Researcher: The target is a rhodanese domain-containing protein from leotiomyceta, possibly just one domain of it.

Target sequence: MSNYTVASLKRVSAKALSEKILEEQEQAEPSFAVIDVRDVDYIGGHIKGSTNIPCNKIDALMPTLLRKVKDKKTVIFHCALSQQRGPFAALKYLRERDGLLAALGEAPPADQEVLLLERGFTGWQEDYGEDERLTEGFRKEIWR

Starting minibinder: QISEEEFKKNYQEFFVYLLGFFEQKGIKPDLEKAKEILDKAAKSGQFPFSLGETDEQYEQYDKLAEELLKLYLKQ

Backbone model:
């Protein structure tokens, strides 16, 4: 029986994620993936290197998400505030990952960490929006 | 009533949503025009009070965004 709940989701701060991005920026294949599940509000910038999987399309895009992240040590989900869509997407991934990989004849990852970015992109941009090493496509006039 | 800080946060969140809503309709919004229309809605009391990531809030967001898009297109 799955024990995945919003309360049991592990979290990562924007500061910790920023350090991980900078530590791995010279690597061809980062050990982590950032999954941005914003939909209508996916505008004004995003975390550098992140992939947008809109939450309202996540069912249809789950196979694509799996192929992108199955070999990553860490997968980090977020939305605008990481209060509803981010937790939902992370839990859905955790609950479906192993069964879907098994249906494709693939072994589930043994120790993949799935994290929620605290305070989402809204919190991220407060500290890192204008840092081009960390944020891509930032539109200061929308946020300031 | 909500604090000034909370109002500013809610305003920012809805403004971002409104711009994304326009772009999903194929409109690249003029930011000053869109902000002016949102400011008028806020002064008239049309701005949603309870903002966050809930289903009811997104329904309210969509309703207001549709109304503001109509005003935007008339100008």
């Amino acid at each position: 029986m799955s024990n995945y709940t919003v309360a049991s989701l592990k979290r990562v701060s924007a500061k910790a994620l920023s350090e991980k991005i900078l530590e791995e920026q010279e690597q061809a294949e980062p050990s982590f993936a950032v999954i941005d599940v914003r939909d209508v509000d996916y505008i004004g910038g995003h975390i550098k290197g992140s992939t947008n999987i809109p939450c309202n399309k996540i069912d249809a895009l789950m196979p694509t998400l799996l192929r992108k992240v199955k070999d990553k040590k860490t997968v980090i989900f977020h939305c605008a505030l990481s209060q509803q869509r981010g937790p939902f997407a992370a839990l859905k991934y955790l609950r479906e990952r192993d069964g879907l990989l098994a249906a494709l004849g693939e072994a589930p990852p043994a120790d993949q960490e799935v994290l929620l970015l605290e305070r989402g992109f809204t919190g991220w941009q407060e500290d890192y929006g204008e840092d081009e090493r960390l944020t891509e496509g930032f539109r200061k006039e929308i946020w300031r | 009533q909500i604090s000034e800080e909370e109002f500013k946060k809610n305003y920012q969140e809805f403004f971002v949503y409104l711009l994304g809503f326009f772009e999903q309709k194929g409109i690249k919004p003029d930011l000053e025009k869109a902000k002016e229309i949102l400011d008028k809605a806020a002064k008239s009391g049309q701005f949603p009070f309870s903002l966050g990531e809930t289903d009811e809030q997104y329904e309210q967001y969509d309703k207001l965004a549709e109304e503001l898009l109509k005003l935007y297109l008339k100008q």

Modeller: Nothing here is measured; every structure and every effect on binding is a computed prediction.

Researcher: The first trial mutates the binder's glutamate 23 to isoleucine, in helix 1. Would you anticipate weaker binding?

Modeller: Yes, far weaker binding is predicted. Glu23 forms a salt bridge with the target's Arg139 and rests against its Ile43. With isoleucine, no reliable bound arrangement emerges, plausibly because a hydrocarbon side chain cannot pair with arginine. The starting design remains the parent sequence.

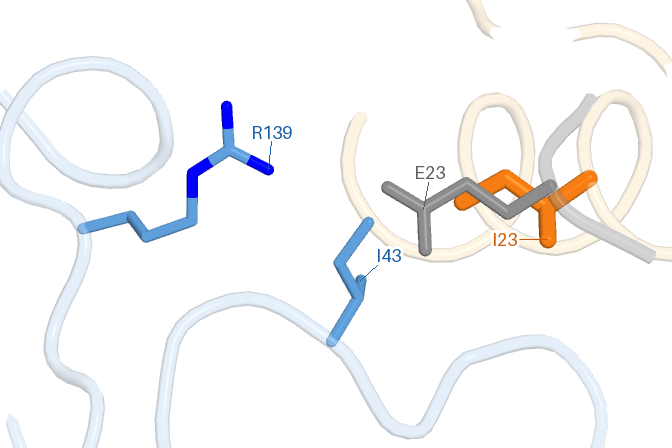
Glutamate 23 to isoleucine near Ile43 and Arg139, with the old side chain gray, the new one orange and target residues blue. Here and below, any dashes link polar atoms that lie close in one sampled model; a bond that most other predictions lack is treated as absent in the text.

Researcher: How does lysine 9 to glutamate, also in helix 1, affect the bound state?

Modeller: It is predicted to be stabilised. Lys9 has no lasting partner, whereas Glu9 lies against the target's Leu81 and forms a salt bridge with its Arg119. Reversing the charge probably suits that positive neighbour. Nearby, the target's Ile43 trades contact with the binder's Glu23 for Val16. This becomes the parent sequence.

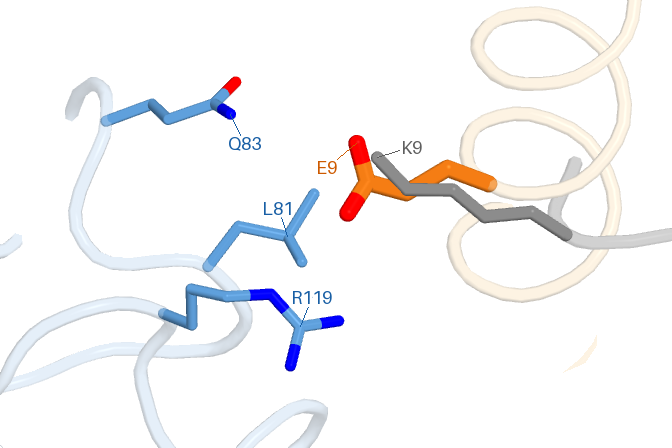
Lysine 9 to glutamate, with the target's Leu81, Gln83 and Arg119.

Researcher: How does leucine 31 to glutamate, in helix 2, alter recognition?

Modeller: Predicted recognition worsens sharply. Leu31 sits against the target's Glu141 and Ile142, and the variant has no dependable pose. Glutamate presumably fits poorly beside another acid and a hydrophobic side chain. Leucine stays.

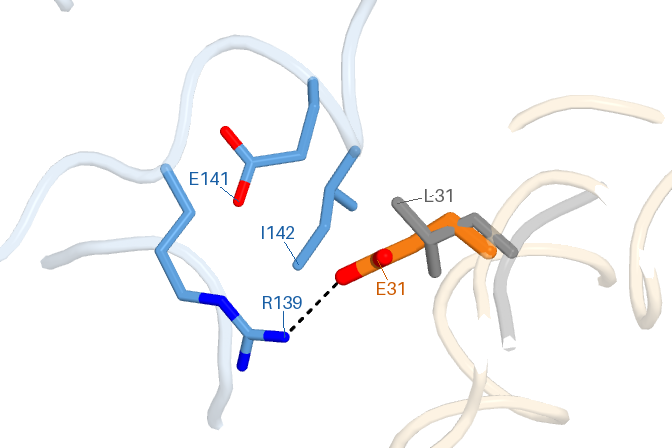
Leucine 31 to glutamate, with the target's Arg139, Glu141 and Ile142.

Researcher: Is binding preserved, improved or reduced by glutamate 53 to valine, in the binder's loop?

Modeller: Improved, in the prediction. The parent's Glu53 leans on the target's Gln84; valine keeps that contact and also reaches its Phe88. A small hydrophobic side chain seems to suit the aromatic ring. Val53 joins Glu9 in the parent sequence.

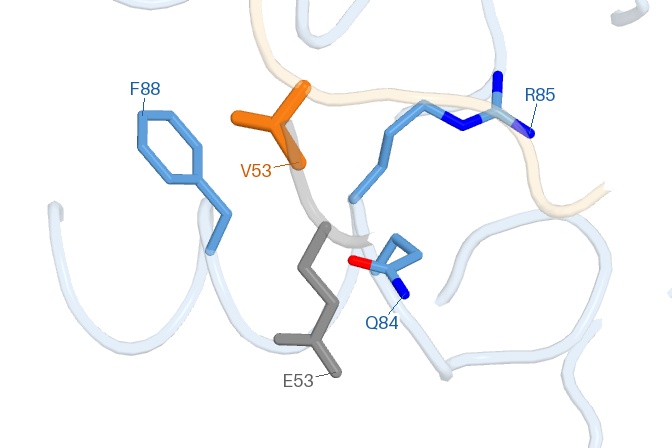
Glutamate 53 to valine by the target's Gln84, Arg85 and Phe88, with the old binder overlaid on the new pose.

Researcher: Up, down or flat: what does tyrosine 17 to proline do to binding?

Modeller: Down, as modelled. Tyr17, in helix 1, covers the target's Val40 and Asp41, while proline touches only Asp41. The binder's Leu51 picks up Val40 and its Leu31 picks up Ile142, but Glu9 loses the target's Leu81 and Arg119. Losing the broad ring probably matters, and proline may also distort the helix. Tyrosine stays.

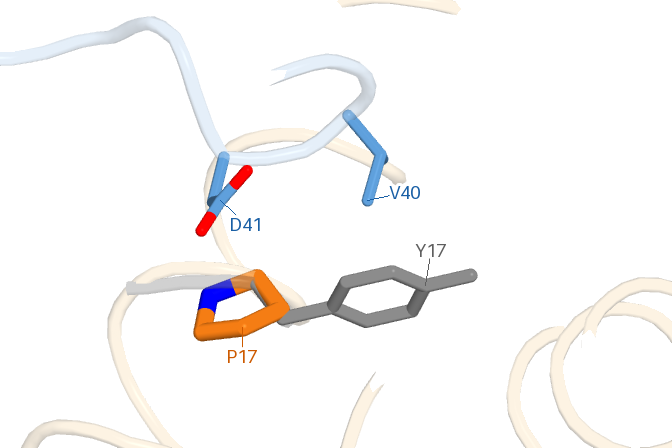
Tyrosine 17 to proline, with the target's Val40 and Asp41.

Researcher: Would you expect glutamate 13 to tryptophan, in helix 1, to help the binder engage?

Modeller: No, it should hinder engagement. Glu13 rests on the target's Leu81. Tryptophan instead contacts the target's Asp41 and hydrogen-bonds to it, while the binder's Glu9 gains a hydrogen bond to Gln83. Those gains apparently fail to make up for losing the Leu81 contact or the negative charge. Glutamate stays.

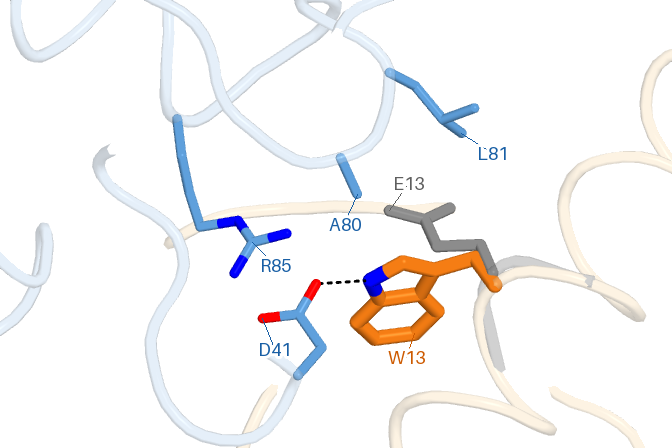
Glutamate 13 to tryptophan, with the target's Asp41, Ala80, Leu81 and Arg85.

Researcher: Would you anticipate weaker binding from lysine 74 to alanine, in helix 3?

Modeller: No, better binding is predicted. Neither residue has a steady partner on the target, and the only new feature is the binder's Glu13 approaching the like-charged Asp41 of the target. The contacts don't explain the gain. Ala74 enters the parent sequence.

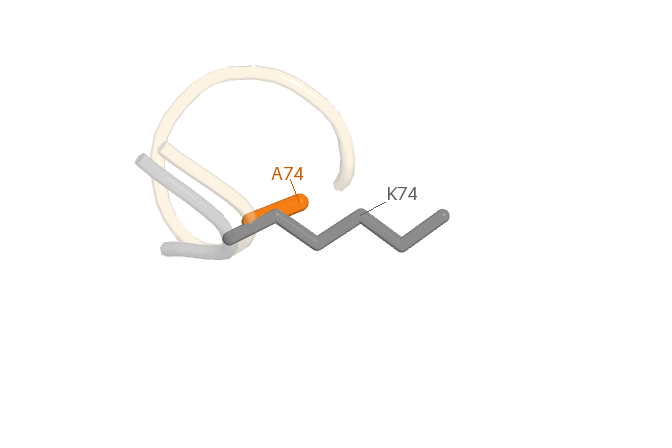
Lysine 74 to alanine, with no target residue near enough to draw.

Researcher: What does valine 53 to glutamate, a reversal in the loop, do to the bound state?

Modeller: It is strongly destabilised in the model. Val53 now nestles against the target's Gln84, Arg85 and Phe88. Glutamate keeps Gln84 and hydrogen-bonds to the target's backbone at Leu81 and Arg85, but gives up Phe88. The binder's Leu51 leaves Arg85 and its Val16 leaves Asp41; its Tyr58 meets Arg85 but loses a hydrogen bond to Asp39. Both directions of this swap suggest that hydrophobic contact outweighs hydrogen bonds here. Valine stays.

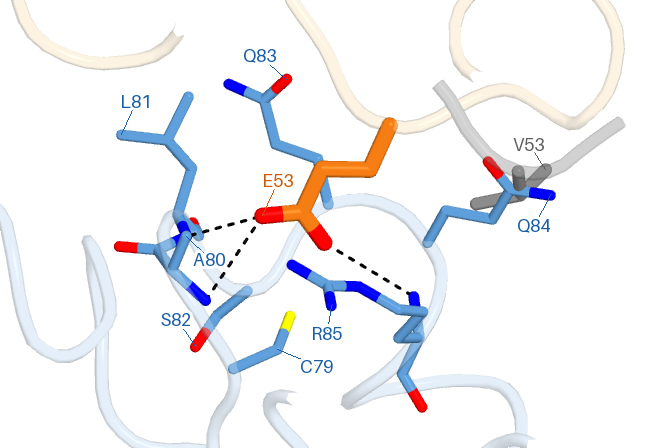
Valine 53 to glutamate beside the target's Leu81, Gln84 and Arg85, with the old binder overlaid on the new pose.

Researcher: How does tyrosine 58 to arginine, in helix 3, alter recognition?

Modeller: Predicted recognition is about the same. Tyr58 touches and hydrogen-bonds to the target's Asp39. Arginine makes a salt bridge there instead, but also comes near the target's Arg85, so attraction and repulsion may cancel. The parent keeps tyrosine.

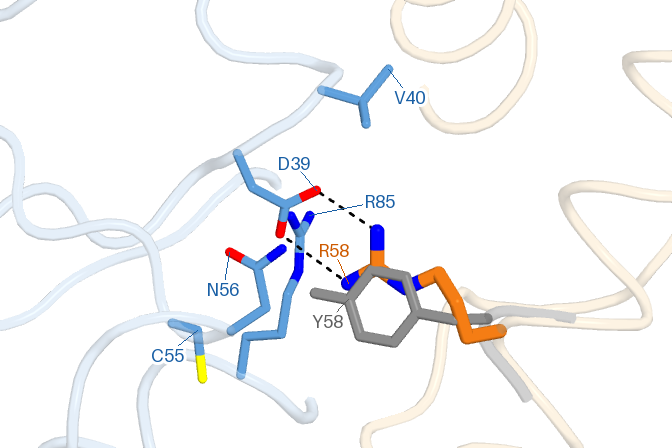
Tyrosine 58 to arginine, with target residues including Asp39, Asn56 and Arg85.

Researcher: Is binding preserved, improved or reduced by glutamine 24 to asparagine, in helix 1?

Modeller: Preserved, by the prediction. Both amides lie against the target's Val40, so the shorter one seems sufficient. The binder's Tyr58 gains a hydrogen bond to the backbone of the target's Asn56, and Glu13 eases away from Asp41, with no clear net benefit. Glutamine stays.

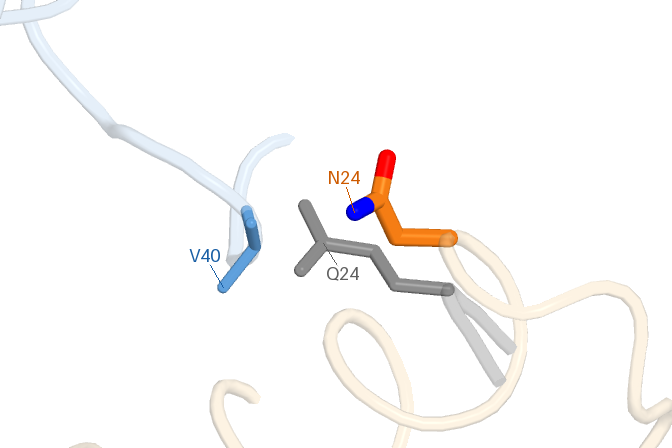
Glutamine 24 to asparagine, with the target's Val40.

Researcher: Up, down or flat for tyrosine 17 to asparagine?

Modeller: Far down, as computed. Tyrosine's contacts with the target's Val40 and Asp41 give way to a complex that cannot be modelled reliably. Asparagine, like proline, is much smaller and favours helices less, so lost coverage and a weakened helix could both contribute. Tyrosine stays.

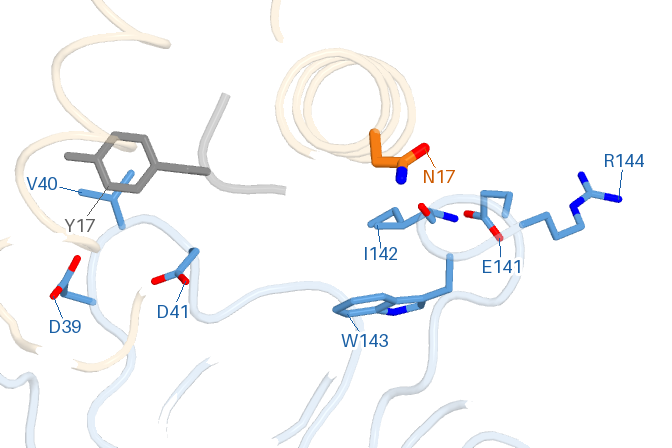
Tyrosine 17 to asparagine, overlaid on the parent's pose, with target residues including Val40, Asp41 and Trp143.

Researcher: Would you expect leucine 31 to phenylalanine to help engagement?

Modeller: No, it is expected to hinder it. In the current parent, Leu31 touches the target's Glu141; phenylalanine touches Ile142 as well, so the contacts alone don't explain the drop. Taken with the glutamate result, this suggests that the site prefers a hydrophobic residue of leucine's size and shape. Leucine stays.

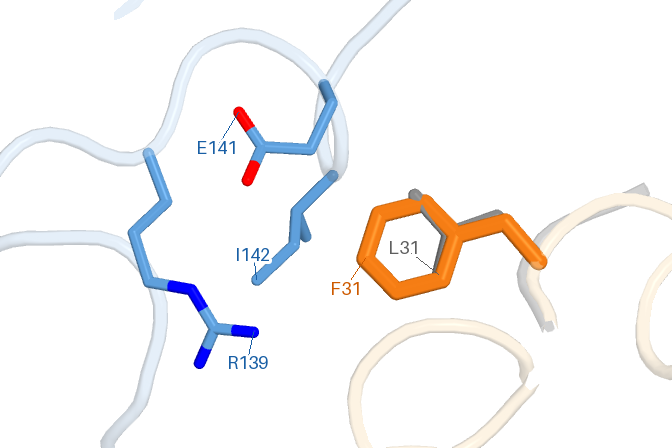
Leucine 31 to phenylalanine, with the target's Arg139, Glu141 and Ile142.

Researcher: Would you anticipate weaker binding from leucine 19 to phenylalanine, in helix 1?

Modeller: Yes, much weaker binding is anticipated. Leu19 meets the target's Ile142, and phenylalanine adds its Ile43. No listed partner is lost, so the cause is uncertain, though the rigid ring may crowd a snug site. The mutation is dropped.

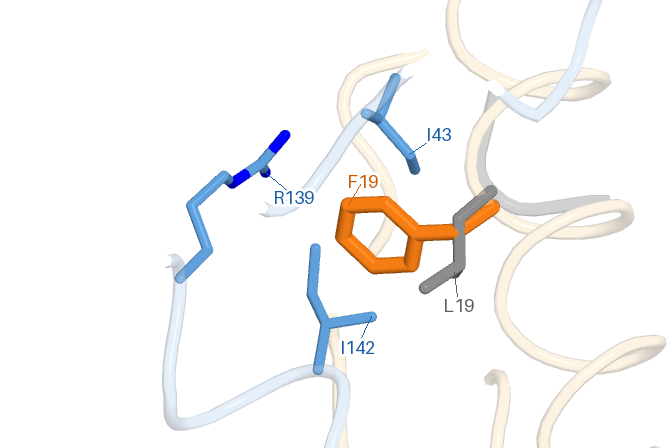
Leucine 19 to phenylalanine, with the target's Ile43, Arg139 and Ile142.

Researcher: How would you characterise the bound state after leucine 51 to glutamine, in the loop?

Modeller: Greatly destabilised, according to the model. Leu51 lies along the target's Arg85, whereas glutamine finds no lasting partner. The binder's Val53 also loses Arg85 and Phe88, and its Val16 loses Asp41. Leucine probably helps seat the whole loop, and it stays.

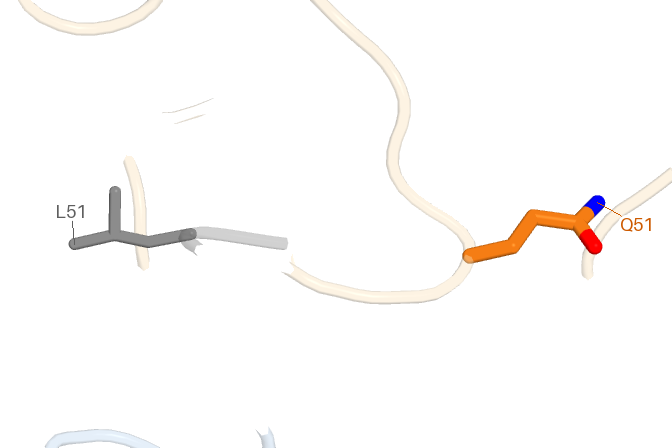
Leucine 51 to glutamine, with the old binder overlaid on the new pose and no target residue near enough to draw.

Researcher: How does glycine 52 to tyrosine, next along the loop, alter recognition?

Modeller: Predicted recognition becomes far worse. Gly52 grazes the target's Gln84 and Arg85; tyrosine only brushes Gln84. The binder's Gln12 gains a hydrogen bond to the target's Trp143 backbone and its Tyr58 gains one to Arg85, but Leu51 loses Arg85 and Val53 loses Phe88. The loop may need glycine's small size or backbone freedom to place its neighbours. Glycine stays.

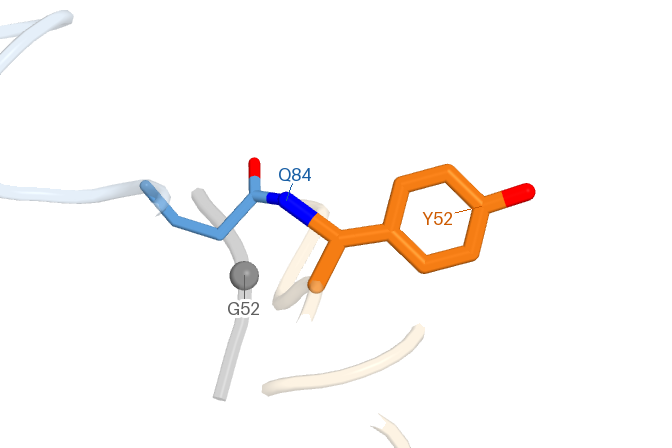
Glycine 52 to tyrosine by the target's Gln84, with the old binder overlaid on the new pose.

Researcher: Is binding preserved, improved or reduced by lysine 35 to glutamate, in helix 2?

Modeller: Preserved, as modelled. Lys35 only skims the target's Arg144, while glutamate lies against it and forms a salt bridge. The binder's Phe15 also gains Arg144, and its Leu31 gains Ile142. The contacts don't explain the flat result, though water may weaken an exposed charge pair. Lysine stays.

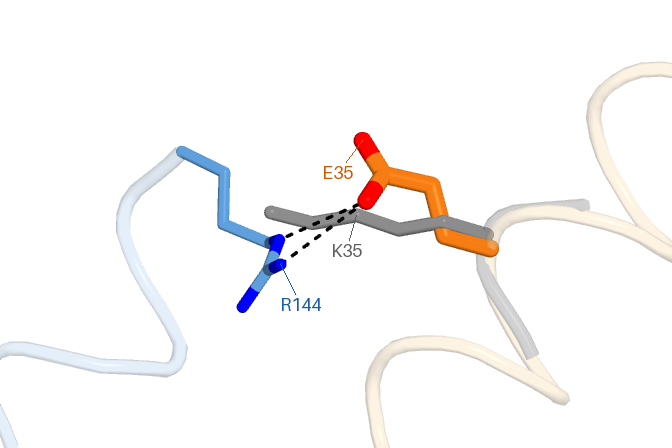
Lysine 35 to glutamate, with the target's Arg144.

Researcher: Which design comes out best overall?

Modeller: The one combining lysine 9 to glutamate, glutamate 53 to valine and lysine 74 to alanine. It is predicted to bind far better than the start, with a confidently modelled interface.

Final sequence: QISEEEFKENYQEFFVYLLGFFEQKGIKPDLEKAKEILDKAAKSGQFPFSLGVTDEQYEQYDKLAEELLKLYLAQ

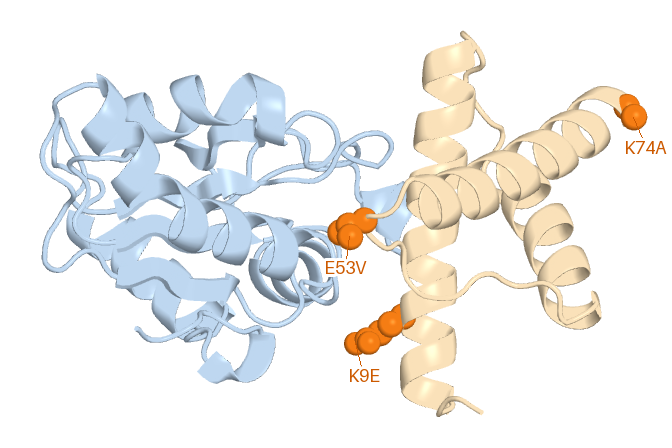
The final complex, with the target pale blue, the binder pale orange and side chains that differ from the start as orange spheres.

Researcher: What does this target want from a binder?

Modeller: The predictions favour acids at binder positions 9 and 23, paired with the target's Arg119 and Arg139. They also favour Glu13, which in the final model touches the target's Ala80 and Leu81 and pairs with its Arg85, despite the nearby Asp41.

Between those charges, they favour close nonpolar contact: the binder's Tyr17 over the target's Val40 and Asp41, Leu19 against Ile142, and Leu31 beside Glu141. The binder's Gln12 and Val16 also meet the target's Trp143, though neither is tested. In the loop, the favoured pattern is Leu51, Gly52 and Val53, presenting hydrophobic side chains to the target's Gln84, Arg85 and Phe88. Binder positions 24, 35 and 58 tolerate the substitutions tried, and alanine is favoured at 74 for unclear reasons.

In the binder, the predictions argue against bulky aromatics at 13, 19, 31 and 52, proline or asparagine at 17, removing the acid at 23, and polar replacements at 31, 51 and 53. An added salt bridge or hydrogen bond does not by itself improve predicted binding, particularly when it costs the loop its hydrophobic contacts.